Designing a minibinder against PagC

The target is the virulence membrane protein PagC from Pectobacteriaceae. Its binding site lies mostly on a sheet of strands, where hydrophobic and aromatic side chains are bordered by lysines. The binder has 81 residues in three helices. All structures and binding outcomes here are computed predictions, not measurements.

Target sequence: MKKTTLLLSTLIACAMGMSAAQATQTVSLGYAQAKVDDFKDPKGITAKYHYQGDSDLGIIGSFTYVSAEQTEYYQNSSSDVYKLKYYSLMAGPSYRFNDYVSVYGLAGIGRGKSSWEEGDAVRESGSESKSSFAYGAGIQITPVANWAIDIGYEGTKIYETRVDAFNIGVGYRF

Starting binder sequence: WAEKIVEAAARFGQAMEEAEGDDEAEDRVEKEFQLEMLELMDEMLDAALEDPDVSPEDKKVLRKMKELVREQMEELREALQ

A model of the two together, with the target as the first chain:
């Protein structure tokens, strides 16, 4: 645990120091909103790391987390609570068309979790989760040297249910 | 920003490990992480909006993002009370 945290911090510090001469790195955070059939749209965040070396080819990684909670009310004042969570970890190639626009593709793993809590006198709850292949694509627009606007999409199919998520974010290039 | 994101991710990972097996604790940790990430995003948006080299058209997009972020932050804060 402490070794993992130290290793991650050391790798990032080394990348920042090594990249000063020729490469750019972009860290971005985004707002994500997914569509799931017959459920409240899950919302959350996306984080991305984009490394661009000397060529027009680069590498991007992404993490997305979205969730939603839906309460069902009954006439006797009781209620049930349903929760849906989705997260993904993906990576893939990027391509720089010019100084302003890059595109990227992503592939990885998405995981959906659904849970429920029944609201009668004694709580009864349960949950279920499943991992599936996830894919994505997006664009990153750099209007100035230090800032980027990132627009992305990812999709997956979990338990015969399609999850489509869109994200829009801001990145800092260094 | 990168350091703050990494630190937040490390705290999230450790907190989730400590909350394993407790669904209510996991939900709270996840909401706190989302809120922390959105707060960082809001700071990034403020900094980008202050850059005079960013065009008015791009600032419109950034302001729309800020509206989305702040709405979600409010929802998360309410849920964590």
């Amino acid at each position: 645990m402490k070794k993992t945290t130290l290793l991650l911090s050391t790798l990032i510090a080394c990348a920042m120091g090594m990249s000063a001469a020729q490469a750019t790195q972009t860290v971005s955070l985004g707002y994500a909103q997914a569509k799931v059939d017959d459920f409240k749209d899950p919302k959350g965040i996306t984080a991305k790391y984009h490394y661009q070396g000397d060529s027009d080819l680069g590498i991007i990684g992404s993490f997305t987390y979205v969730s939603a909670e839906q309460t069902e009310y009954y006439q006797n004042s009781s209620s049930d609570v349903y929760k849906l969570k989705y997260y993904s970890l993906m990576a893939g190639p990027s391509y720089r068309f010019n100084d302003y626009v890059s595109v990227y593709g992503l592939a990885g793993i998405g995981r959906g979790k659904s849970s429920w809590e029944e609201g009668d006198a004694v709580r009864e709850s349960g949950s279920e989760s499943k991992s599936s292949f996830a894919y994505g694509a997006g664009i990153q627009i750099t209007p100035v040297a230090n800032w980027a606007i990132d627009i992305g999409y990812e999709g997956t199919k979990i338990y015969e249910t399609r999850v489509d998520a869109f994200n829009i974010g801001v990145g800092y290039r260094f | 920003w990168a350091e703050k994101i990494v630190e937040a991710a490390a705290r999230f990972g450790q907190a989730m490990e400590e909350a394993e097996g407790d669904d209510e604790a996991e939900d709270r940790v996840e909401k706190e992480f989302q809120l922390e990430m959105l707060e960082l995003m809001d700071e990034m948006l403020d900094a980008a909006l202050e850059d005079p080299d960013v065009s008015p058209e791009d600032k419109k997009v950034l302001r729309k993002m800020k509206e989305l972020v702040r709405e979600q932050m409010e929802e998360l804060r309410e849920a964590l009370q």

Each trial makes substitutions in the working design, which is the best binder so far and initially the starting one.

The first trial changes Glu30 to Tyr, Met41 to Val and Asp51 to Phe, which together are expected to lower affinity sharply. In helix 2, Glu30 pairs with target Lys85 and hydrogen bonds to Tyr65, while Met41 rests on target Leu29 and Gly30. Asp51, in a loop, meets target Trp147. The variant cannot be placed reliably on the target, so no single cause can be identified, and it is dropped.

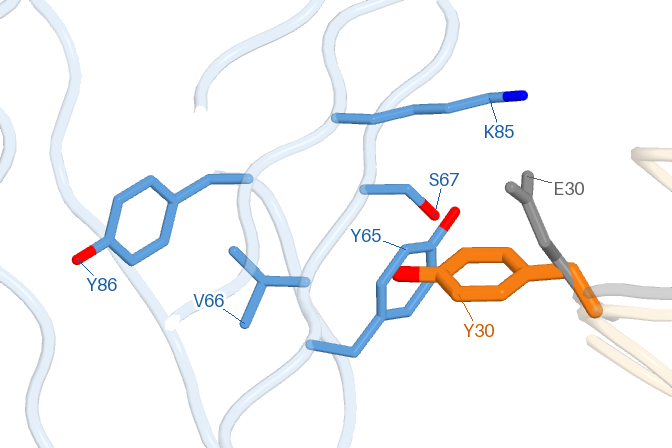
Glu30 to Tyr, overlaid on the earlier pose near target Tyr65 and Lys85, with the old side chain gray, the new one orange and target residues blue. Only one of the repeated predictions is pictured each time, with dashes for its possible hydrogen bonds; the text counts only contacts that most of the models share.

The Val54 to Phe variant is predicted to bind about as well as the working design. The larger loop residue reaches beyond target Val144 to Pro143 and Trp147, but binder Asp58 loses touch with target Ile149, perhaps offsetting the gain. Val54 stays.

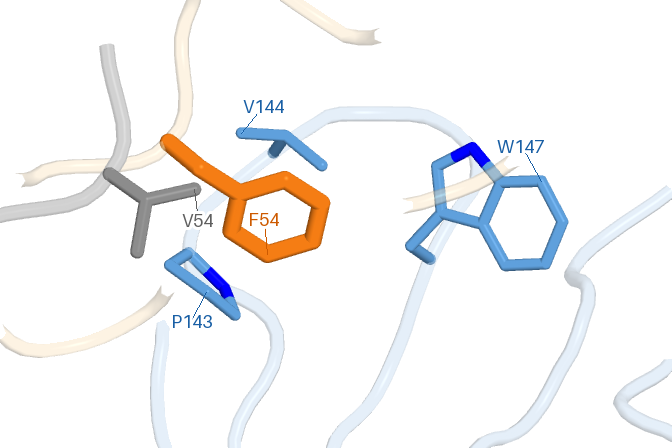
Val54 to Phe, with target Pro143, Val144 and Trp147.

For Ala9 to Phe, we'd expect stronger binding. Ala9 in helix 1 has no lasting contact, whereas the ring reaches target Ala47 and Phe63, probably covering hydrophobic surface that a methyl group cannot. Binder Phe33 also meets Phe63, and Glu30 gains a hydrogen bond to target Tyr87. Phe9 enters the working design.

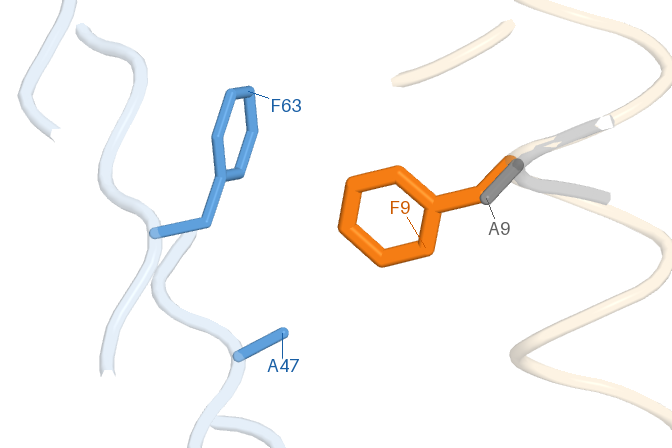
Ala9 to Phe, with target Ala47 and Phe63.

Asp51 to Glu is likely neutral for binding. The longer loop side chain keeps its charge and still lies against target Trp147, trading a hydrogen bond to it for contact with Val144. Asp51 is retained.

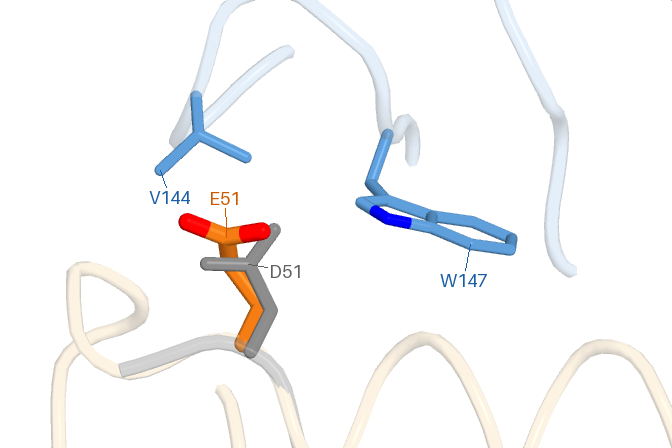
Asp51 to Glu, with target Val144 and Trp147.

Met41 to Glu, Asp53 to Leu and Leu62 to Ala are together expected to lower affinity. Glu41 keeps target Leu29 and Gly30 but loses Val170, and loop position 53 only grazes Val144 either way. In helix 3, Ala62 gives up leucine's contacts with target Ile149 and Val170, while binder Asp58 and Met65 also leave Ile149. Uncovering that hydrophobic patch is a plausible cost, and the set is discarded.

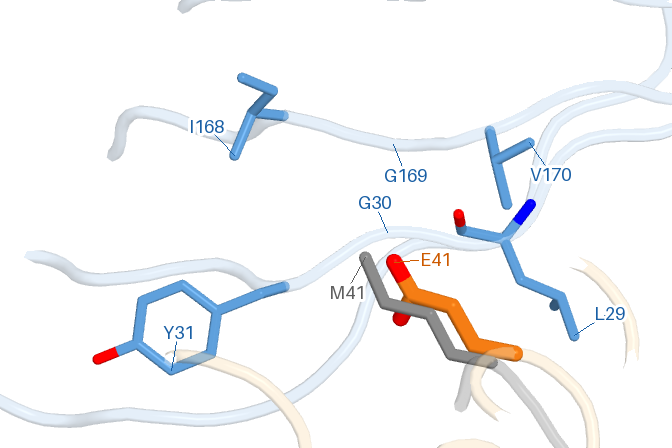
Met41 to Glu, with target Leu29, Gly30 and Val170.

The variant combining Met41 to Glu, Met65 to Ile and Gln72 to Arg is a predicted equal of the working design. Glu41 again loses target Val170, and in helix 3 Ile65 keeps Ile168 and Gly169 but not Ile149. Arg72, already beside target Lys43 as glutamine, adds hydrogen bonds to that residue's backbone and to Ser67, and touches Tyr31. Gains and losses may cancel, and none of these substitutions is kept.

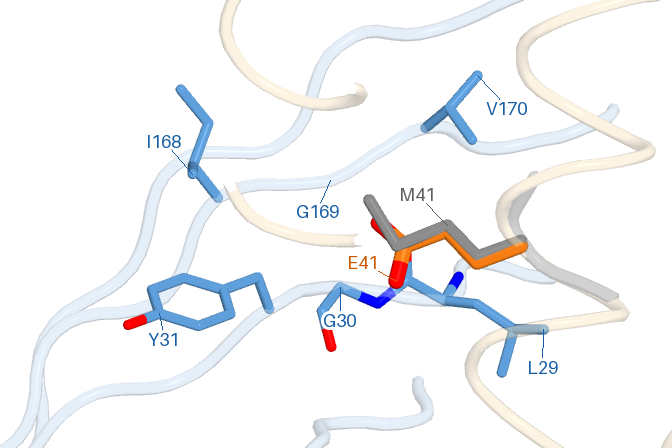
Met41 to Glu, with target Leu29, Gly30, Tyr31 and Val170.

With Ala2 to Pro, we'd expect tighter binding than the working design's. Proline keeps alanine's contacts with target Val27 and Phe174 and adds Tyr172. Its compact ring is well tolerated at the start of a helix and probably fits snugly against these aromatics. Pro2 is carried forward.

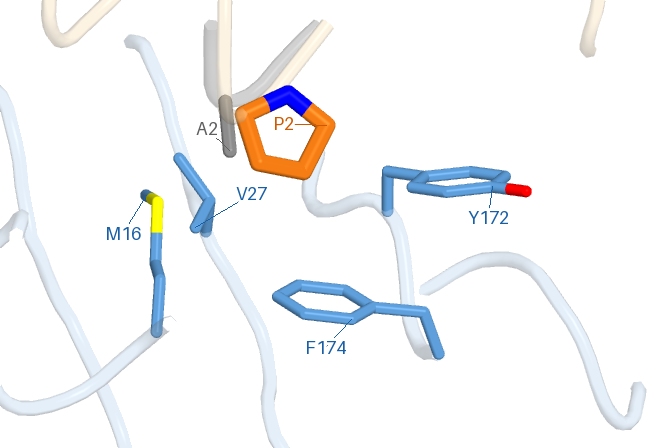
Ala2 to Pro, with target Val27, Tyr172 and Phe174.

Gln34 to Glu, Met41 to Glu and Met65 to Asn are likely beneficial for binding as a set. In helix 2, position 34 moves from target Tyr65 to Gly44 and Ile45. Glu41 keeps Leu29 and Gly30 and now hydrogen bonds to the target's Tyr31 backbone, while Asn65 holds Ile168 and Gly169 but releases Ile149. The backbone bond may help, but Glu41 has also appeared in sets with no predicted gain and cannot take the credit alone. All three join the working design.

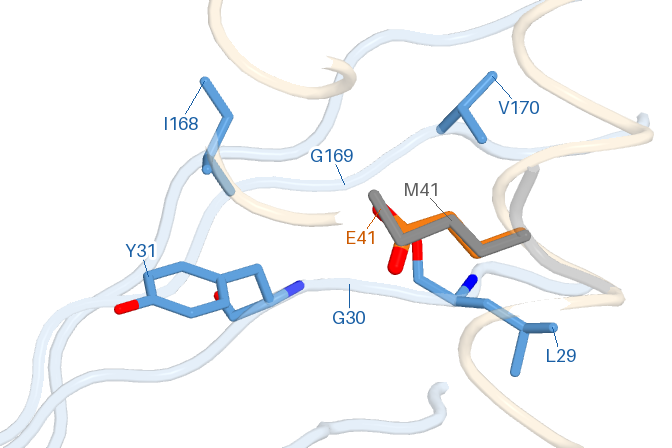
Met41 to Glu, with target Leu29, Gly30 and Tyr31.

Glu30 to Trp is expected to leave affinity intact. The helix 2 glutamate's salt bridge to target Lys85 and hydrogen bonds to Tyr65 and Tyr87 give way to ring packing against those residues and Phe63. Aromatic contact apparently makes up for the polar bonds. Glu30 remains.

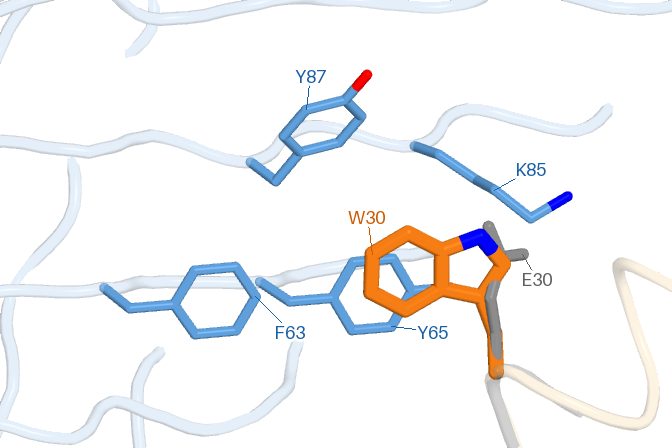
Glu30 to Trp, with target Phe63, Tyr65, Lys85 and Tyr87.

The variant with Glu26 to Lys, Glu41 to Arg and Leu68 to Ala is predicted to be a much weaker binder. Lys26 in helix 2 cannot keep the salt bridge to target Lys113, and binder Asp23 loses its own. Arg41 hydrogen bonds to the target backbone at Ile168 instead of Tyr31, and Ala68 in helix 3 no longer reaches Tyr31. Reversing a charge beside a lysine may well hurt, though its effect is not isolated. The set is dropped.

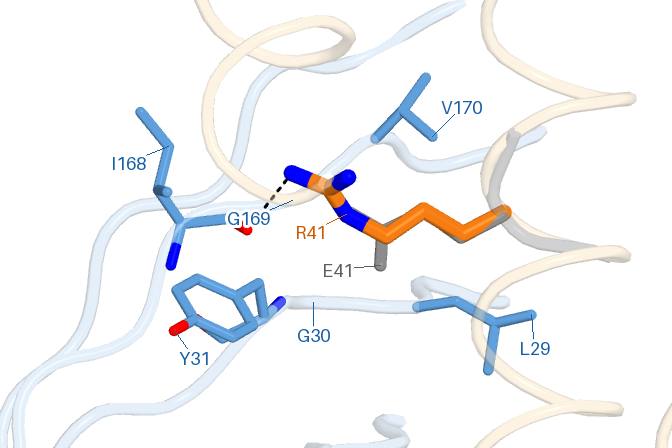
Glu41 to Arg, with target Leu29, Gly30, Tyr31 and Ile168.

For Glu17 to Arg, we'd expect binding on par with the working design's. This helix 1 position goes from no regular contact to touching target Lys2, a like-charged neighbor that probably offers little. Glu17 stays.

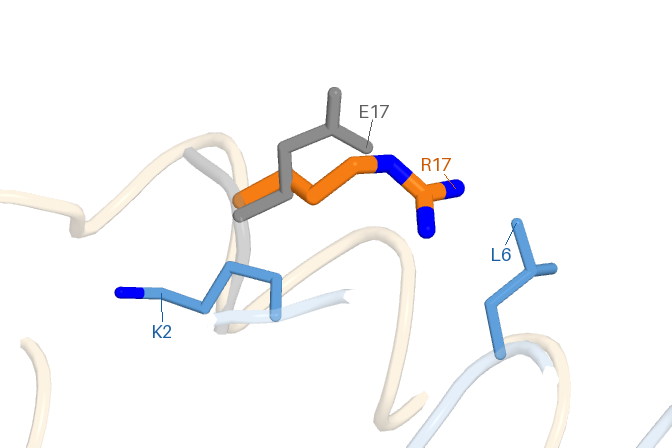
Glu17 to Arg, with target Lys2 and Leu6.

Ala10 to Glu, Asp27 to Glu and Val61 to Ala are likely neutral in combination. Position 10 in helix 1 just brushes target Ser9 either way. In helix 2, Glu27 keeps the salt bridge to target Lys83, loses the one to Lys85 and nears the like charge of Glu69. Ala61 in helix 3 loosens contact with target Ile149. The contacts do not explain why these losses are tolerated, and the working design is unchanged.

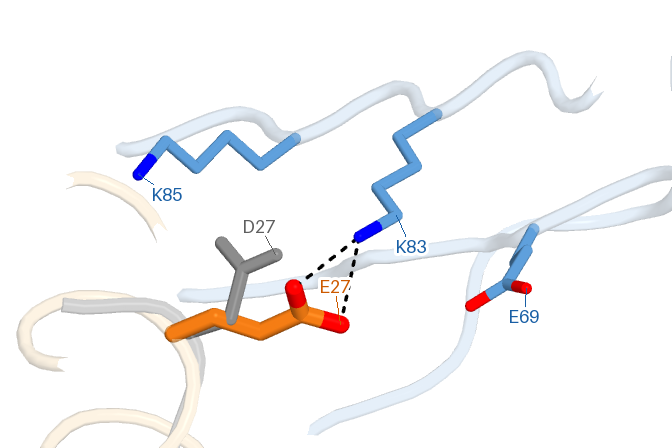
Asp27 to Glu, with target Glu69, Lys83 and Lys85.

Phe9 to Gln, Phe12 to Leu and Glu34 to Pro are together expected to reduce affinity greatly. In helix 1, Gln9 leaves target Ile12, Ala47 and Phe63 for Ser9, and Leu12 leaves Tyr87 for Thr5. Pro34 retains only Ile45 and may distort helix 2, where Asp23 and Asp27 lose salt bridges to target Lys113 and Lys85. Lost aromatic packing and helix strain could both contribute, and the set is discarded.

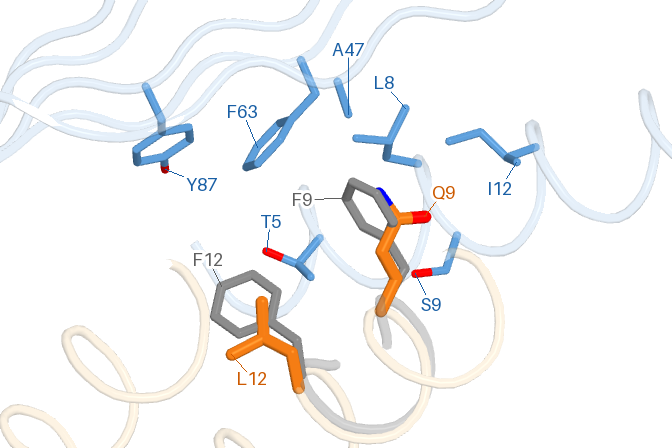
Phe9 to Gln and Phe12 to Leu, with target Thr5, Ser9, Ile12, Ala47, Phe63 and Tyr87.

The Asp58 to Ser variant is modelled as an equivalent binder. The smaller helix 3 residue keeps target Pro143 and lets go of Ile149, suggesting that neither this contact nor the charge is essential. Asp58 is retained.

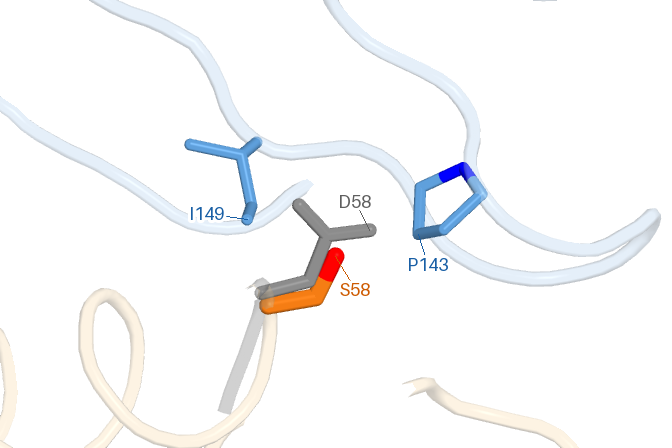
Asp58 to Ser, with target Pro143 and Ile149.

For Pro2 to Trp, we'd expect weaker binding. Tryptophan keeps target Val27 and Phe174 but swaps Tyr172 for Tyr49, and binder Met44 loses target Trp147. The start of helix 1 seems to reward a compact fit over bulk, so Pro2 stays.

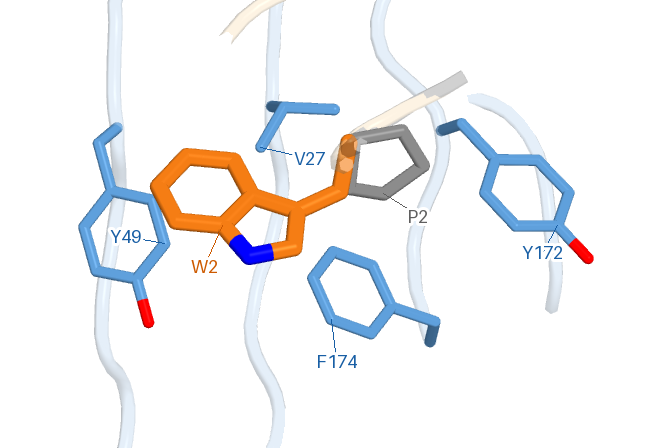
Pro2 to Trp, with target Val27, Tyr49, Tyr172 and Phe174.

The best design overall carries Ala2 to Pro, Ala9 to Phe, Gln34 to Glu, Met41 to Glu and Met65 to Asn. It is predicted to bind far better than the starting design, with a confidently modelled interface.

Final binder sequence: WPEKIVEAFARFGQAMEEAEGDDEAEDRVEKEFELEMLELEDEMLDAALEDPDVSPEDKKVLRKNKELVREQMEELREALQ

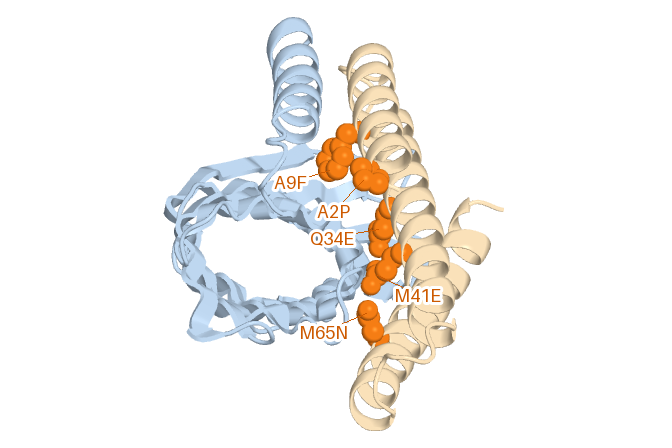
The final complex, with the target pale blue, the binder pale orange and the substituted side chains as orange spheres.

The predictions most clearly favor proline at binder position 2, against target Val27, Tyr172 and Phe174, and phenylalanine at 9, against Ala47 and Phe63. They favor Glu34, Glu41 and Asn65 as a group, with Glu41 bonding to the target backbone. Less directly, they support hydrophobic Met44 and Leu62 over the target surface from Leu29 to Ile149 and Val170, and acids at 23, 26 and 27 facing Lys113, Lys83 and Lys85. Position 30 accepts glutamate or tryptophan, and the single substitutions at 17, 51, 54 and 58 make little predicted difference. The predictions disfavor tryptophan at 2 and, on evidence from combined substitutions only, removing the rings at 9 and 12, shrinking Leu62 or Leu68, placing positive charges at 26 and 41, or putting proline in the middle of helix 2.